A tryptophan in a β-strand marks this site on the DUF4780 domain-containing protein from Psylliodes chrysocephalus. Beside that strand runs a helix bearing several hydrophobic side chains, and a 74-residue minibinder lays two helices and their connecting loop across both. The structures here are models, so every effect on binding is a prediction rather than a measurement.

Target: MYGISYKDAATSHLKVAIIDKTNPYGKITAEREILVKNTLMAELDKTVLYASCSKTKPPIFRFWTHSGEIMRVTCDDDLTLEWLKIKVPTLKIWKGATITIVRMDELPKLTKAALWIQREAQA

Starting binder: SELAEALRELIENMEEHIEAFAEKAREFAEERAEAGEDEEYEEDENAESFTMMYLIRMAAILAELKKMLRALRQ

A model of the two together, with the target as the first chain:
């Protein structure tokens, strides 16, 4: 067993949400999530090849989920987070897309409540 | 040749990245197991899927690089 609490405190900033600022509560639909993920994966391919050529560490994502129409991503380290911060605002995948990153702990509580209500209504 | 040598080094570096990523994926699985499987962690199943999908993608890239090296050394 490992998992001492200092590790969680040191990495809490690595948990982020990717949101669409033009939608209520930052929602991204399942279809659009696929577009965002595929575009980021294509950028990752280029970055991984470059990192291998230059013997630098590539971005590593611990996990990526989509629930309540919010994309949630956990980065493995600060390098990965900085990569995401650079790439996400450049995503112009559909007309009017204004995609950004916010820390999960800064996501508005009202937005979370609305997402929970939507999940319950759809069950 | 100079190209073949560079490609061999790239392959070695990519193998190191895959190994490091696989170790990180194992760490994530262990952390999830220690936290238990309650309702707050149902989203983590998708995260594991993303991690495995990307590992497979890196392996596919490596396979293509190895094919290129074999073509250079025939």
């Amino acid at each position: 067993m490992y998992g001492i609490s200092y590790k969680d405190a040191a990495t809490s900033h690595l948990k982020v949400a990717i949101i669409d600022k033009t939608n209520p509560y930052g929602k991204i639909t399942a279809e659009r999530e696929i577009l965002v993920k595929n575009t980021l994966m294509a950028e990752l391919d280029k970055t991984v090849l470059y990192a291998s050529c230059s013997k630098t560490k590539p971005p590593i994502f611990r996990f990526w989920t989509h629930s309540g129409e919010i994309m949630r991503v956990t980065c493995d380290d600060d390098l990965t987070l900085e990569w995401l911060k650079i790439k996400v605002p450049t995503l112009k995948i559909w007309k009017g897309a204004t995609i950004t990153i916010v820390r999960m702990d800064e996501l508005p509580k009202l937005t979370k409540a609305a997402l929970w209500i939507q999940r319950e209504a759809q069950a | 040749s100079e190209l073949a040598e560079a490609l061999r080094e790239l392959i070695e570096n990519m193998e190191e990245h895959i190994e490091a990523f696989a170790e990180k994926a194992r760490e994530f699985a262990e952390e999830r197991a220690e936290a238990g499987e309650d309702e707050e962690y149902e989203e983590d199943e998708n995260a594991e899927s993303f991690t495995m999908m990307y590992l497979i993608r890196m392996a596919a890239i490596l396979a293509e690089l190895k094919k290129m090296l074999r073509a250079l050394r025939q």

The first candidate, E31S+E43L, is predicted to be tolerated, with no net gain. Binder Glu31, in helix 1, gives up salt bridges to target Lys7 and Arg62, while loop position 43 makes no lasting contact either way. Those bridges seem dispensable here. The starting design remains the current lead.

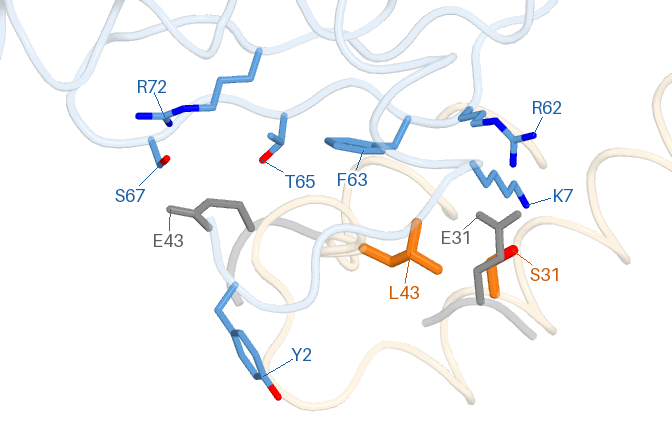
E31S+E43L near target Lys7, Arg62 and Phe63, with old side chains gray, new ones orange and target residues blue. Here and below, any dashes link polar atoms that lie close in one sampled model; only those that persist from model to model count as bonds in the text.

L10F+M53F is expected to be a weaker binder. Binder Leu10 rests on target Ser52 and Cys53, and Met53 only grazes target Lys37. With both phenylalanines in, the model finds no reliable binding arrangement, so contacts cannot show which swap is responsible.

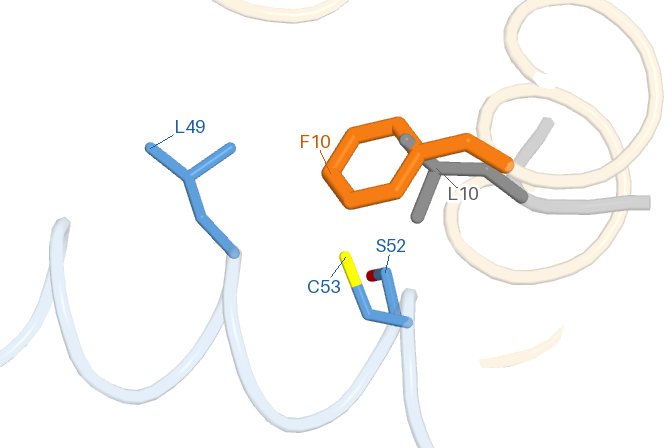
L10F beside target Leu49, Ser52 and Cys53.

T51V+Y54Q is predicted to bind more tightly and becomes the current lead. In binder helix 2, Gln54 keeps the tyrosine's contact with target Leu44 but lets go of Met41, and Val51 brushes target Phe61. Binder Phe21 also reaches target Pro58. A slimmer residue at 54 may let the helices settle better, though the swaps share the credit.

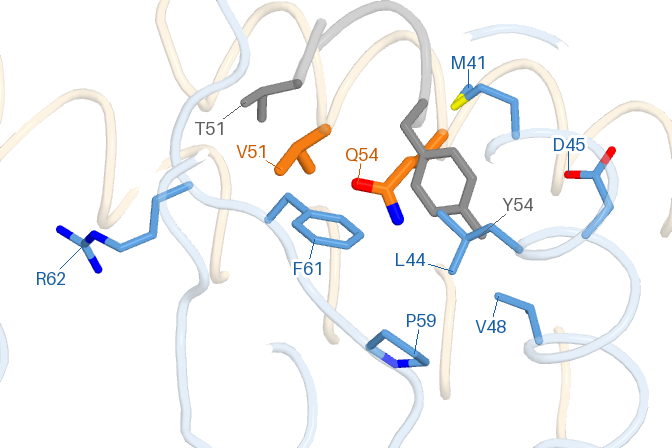
T51V+Y54Q near target Met41, Leu44 and Phe61.

F28Y+F50M is expected to help, and both swaps are carried forward. Binder Tyr28 leaves target Ile60 but hydrogen-bonds to Asp76, presumably through its new hydroxyl. Binder Met50 keeps the contacts with target Met41, Phe61 and Trp64, the strand's tryptophan, and adds Phe63 and a backbone hydrogen bond to Arg62. Its flexibility may let the two main chains draw closer.

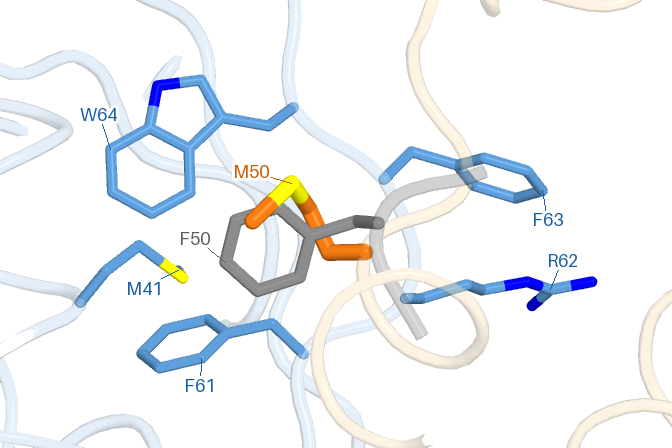
F50M among target Met41, Phe61, Arg62, Phe63 and Trp64.

F21W+Y28E is less likely to bind than the current lead, by the model. Binder Trp21 adds target Val48 to its Pro58 and Ile60 contacts. Glu28, however, shifts to target Phe63, losing the packing on Arg62 and the hydrogen bond to Asp76. An acid is a poor partner for aspartate, which may outweigh the larger ring's reach.

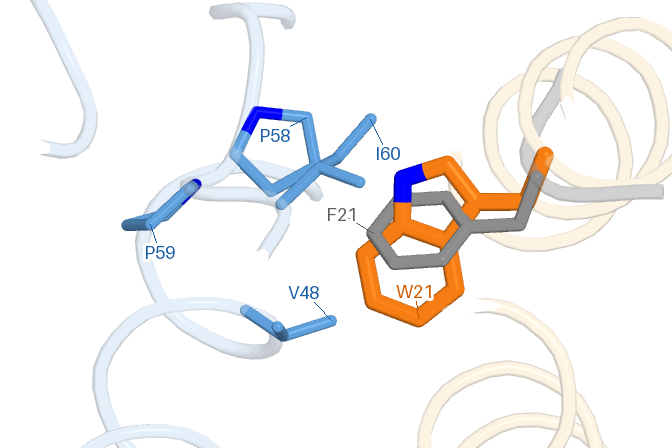
F21W beside target Val48, Pro58 and Ile60.

H17D+E43N is predicted to be damaging. Binder His17 lies against target Ser52 and Pro58 and hydrogen-bonds to the Thr56 backbone, whereas the shorter aspartate offers only a hydrogen bond to Ser52. In the binder loop, Asn43 drops the glutamate's contact with target Phe63. Lost packing is a plausible cause.

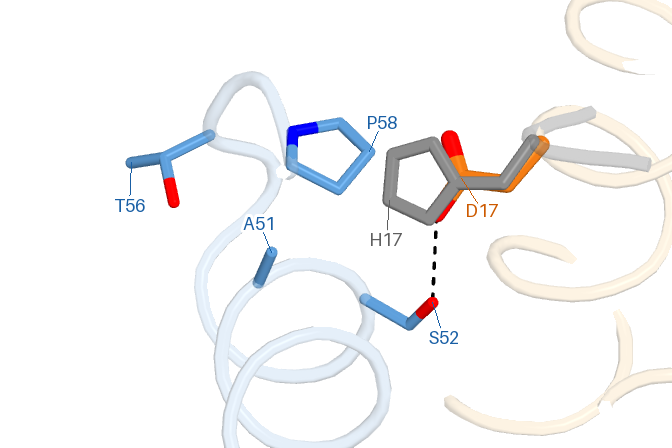
H17D near target Ala51, Ser52, Thr56 and Pro58.

L10M+H17F is expected to be a stronger binder and takes over as the current lead. Binder Phe17 sacrifices histidine's hydrogen bond but covers target Ala51, Ser52, Thr56 and Pro58. The longer Met10 reaches target Leu49 while staying on Ser52 and Cys53. Together they suggest that this end of the target helix favors nonpolar coverage.

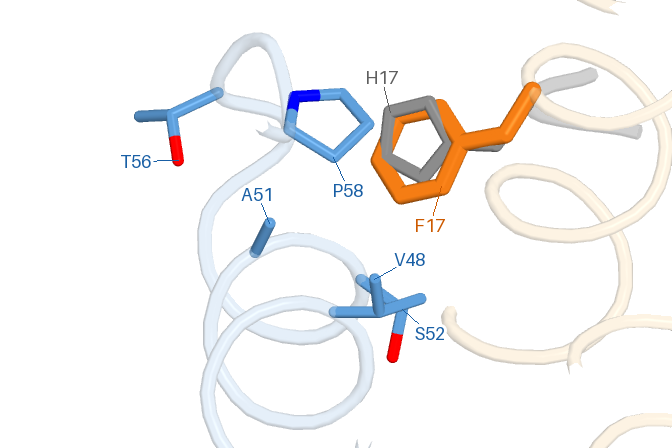
H17F against target Ala51, Ser52, Thr56 and Pro58.

With E40D+Y41W, predicted binding is essentially unchanged. Both positions lie in the binder loop, and neither holds a contact with the target before or after. The current lead stands.

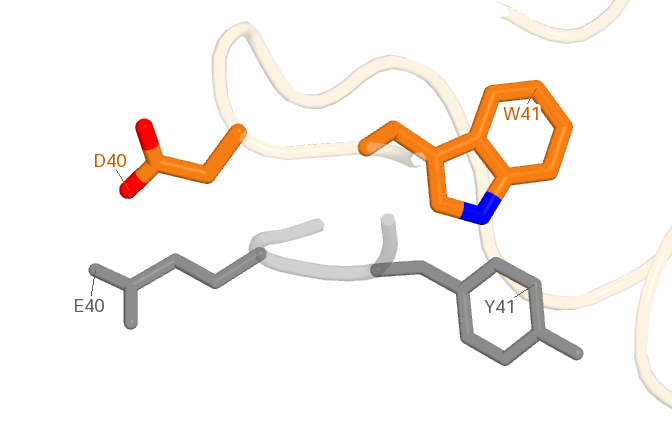
E40D+Y41W, with the old binder overlaid on the new pose and no target residue close enough to draw.

Y41W+A59R is also predicted to be tolerated, without displacing the current lead. This time binder Trp41 touches target Arg62 and Phe63, to no evident benefit. Position 59 in helix 2 stays clear of the target as either alanine or arginine.

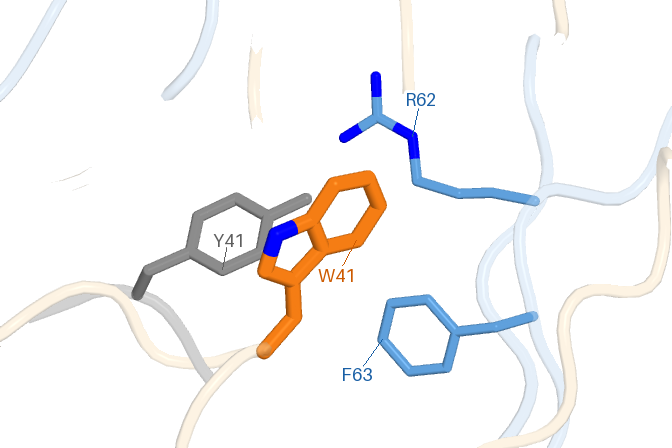
Y41W near target Arg62 and Phe63, with the old binder overlaid on the new pose.

E16Y+L65R is expected to hurt. Binder Glu16 only skims target Lys55, and the tyrosine loses even that. Position 65 stays at the edge of target Leu49, now placing a charge near a hydrophobic side chain, while binder Met10 slips off Leu49. These small contact changes explain the result only weakly.

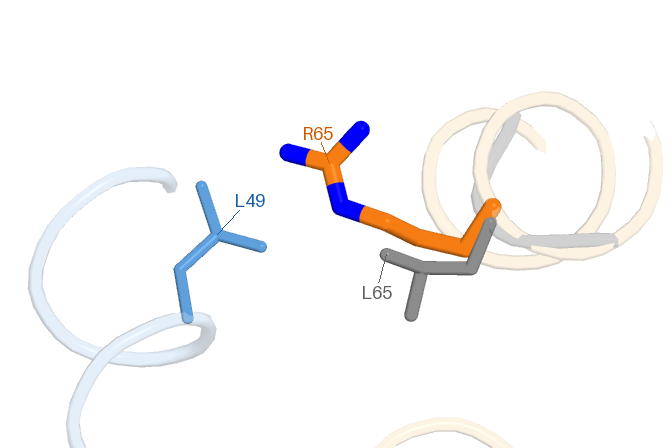
L65R beside target Leu49.

N13D+Q54Y is predicted to bind much more weakly. Binder Asp13 gains a salt bridge to target Lys55 but loses asparagine's packing and its hydrogen bond to the Ser52 backbone, which a charged carboxylate cannot donate. In the current lead, Gln54 hydrogen-bonds to the backbone of target Pro59 and Phe61. Tyr54 keeps those bonds and adds packing on Pro59 and Ile60, yet binder Met10 leaves target Ser52 and Met14 leaves Val48. The ring may be displacing helix 1, but either swap could be at fault.

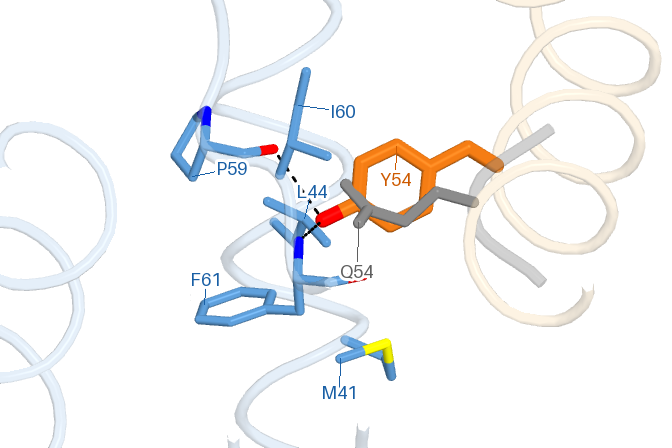
Q54Y among target Leu44, Pro59, Ile60 and Phe61.

Y28E+R57Y is far less likely to bind, by the model. Binder Glu28 forms a salt bridge with target Arg62 but again forfeits the hydrogen bond to Asp76. Tyr57 still lies on target Met41, but being neutral, it cannot replace arginine's salt bridge to Asp45. Both target aspartates thus lose a polar partner, which may explain the size of the drop.

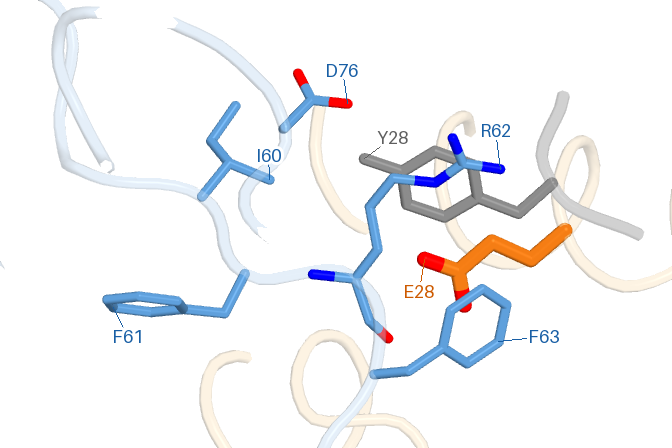
Y28E near target Arg62, Phe63 and Asp76.

Y41W+D44E is expected to make little difference, so the current lead stays. Binder Trp41 makes no consistent contact, and lengthening Asp44 to glutamate removes its hydrogen bonds to target Thr65 and Ser67. Those loop bonds apparently contribute little.

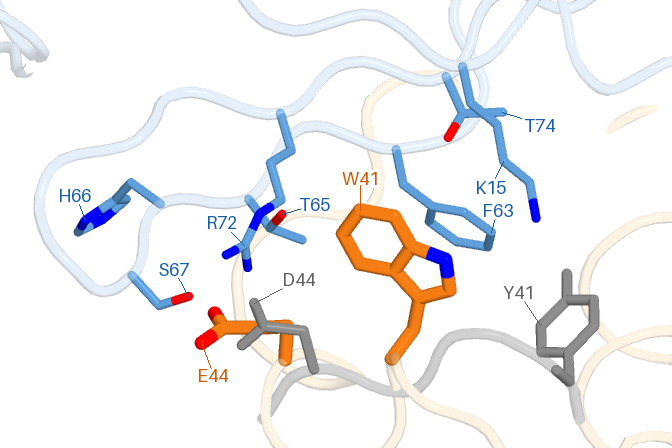
Y41W+D44E near target Phe63, Thr65 and Ser67.

The model expects F17D+Y41W to be a weaker binder. Binder Asp17 retains only target Pro58 from the patch that phenylalanine covers, while Trp41 touches target Phe63. Since Y41W is tolerated in other pairings, the short, charged residue at 17 is the likely cause, in line with the H17D candidate.

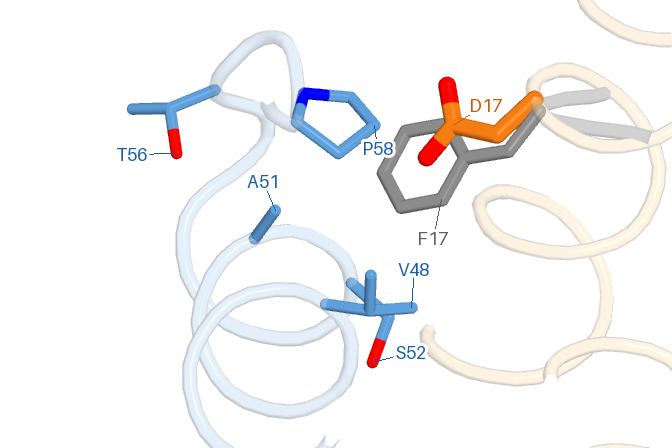
F17D near target Ala51, Ser52, Thr56 and Pro58.

E48L+R57Q is predicted to be damaging. Binder Glu48, in the loop, has a salt bridge to target Lys37 and a backbone hydrogen bond to Trp64, and leucine keeps neither. Gln57 hydrogen-bonds to target Asp45 and the Met41 backbone but lacks arginine's charge. Binder Val51 also loses a backbone bond to target Phe61, so weaker charge pairing and a looser hold on the strand may both matter.

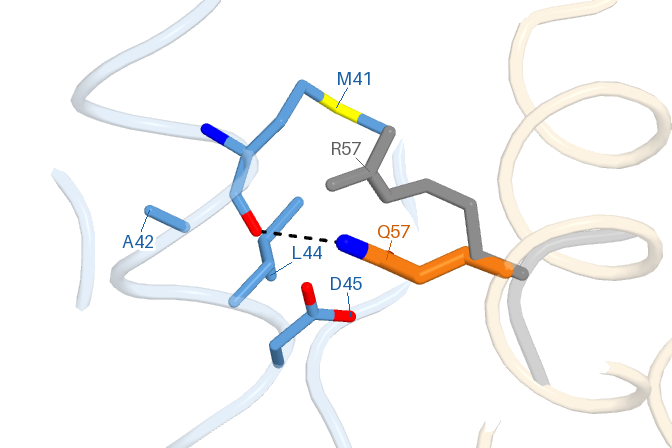
R57Q beside target Met41, Leu44 and Asp45.

M14F+D44E is expected to be a much weaker binder. Binder Glu44 again lets go of target Thr65 and Ser67, but that loss is tolerated alongside Y41W, which points to M14F. Phe14 touches the same target residues as methionine, Val48 and Ser52, so the contacts do not explain the drop. A rigid ring may simply fit this spot poorly.

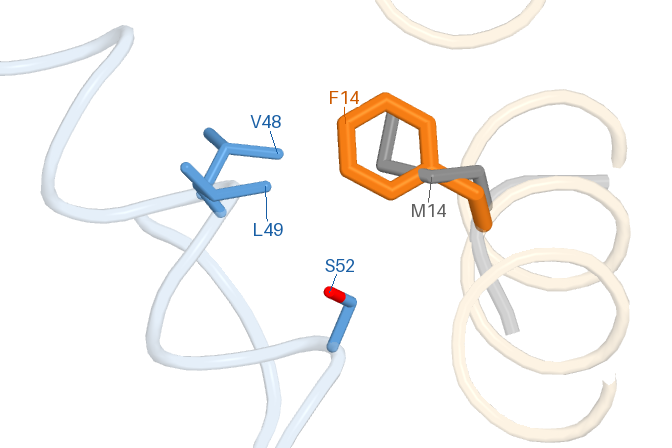
M14F against target Val48, Leu49 and Ser52.

The best design overall is L10M+H17F+F28Y+F50M+T51V+Y54Q. It is predicted to bind much more tightly than the starting binder, with a confidently modeled interface.

Final binder: SELAEALREMIENMEEFIEAFAEKAREYAEERAEAGEDEEYEEDENAESMVMMQLIRMAAILAELKKMLRALRQ

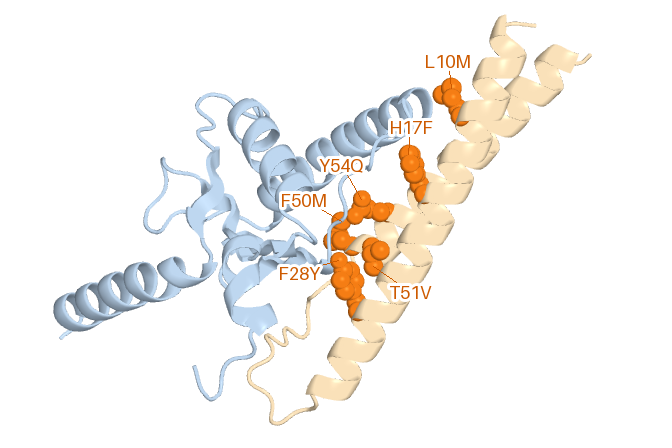
The final complex, with the target pale blue, the binder pale orange and side chains that differ from the start as orange spheres.

For this target, the predictions favor nonpolar coverage from binder helix 1: methionines at 10 and 14 along target Val48, Leu49, Ser52 and Cys53, and phenylalanines at 17 and 21 around target Pro58. In helix 2, they favor a flexible Met50 against target Met41, Phe61 and Trp64, with Val51 and a slim, polar Gln54 beside the strand's backbone.

The favored polar pairings are binder Asn13 with the backbone of target Ser52, Tyr28 with target Asp76, Glu48 with target Lys37, and Arg57 with target Asp45. Binder positions 31, 40, 41, 44 and 59 appear forgiving.

The predictions argue against acids at binder positions 13, 17 and 28, aromatic rings at 10, 14 and 54, and removing the charge at 48 or 57. Because the swaps come in pairs, these are inferences, with the clearest cases against aspartate at 17 and phenylalanine at 14.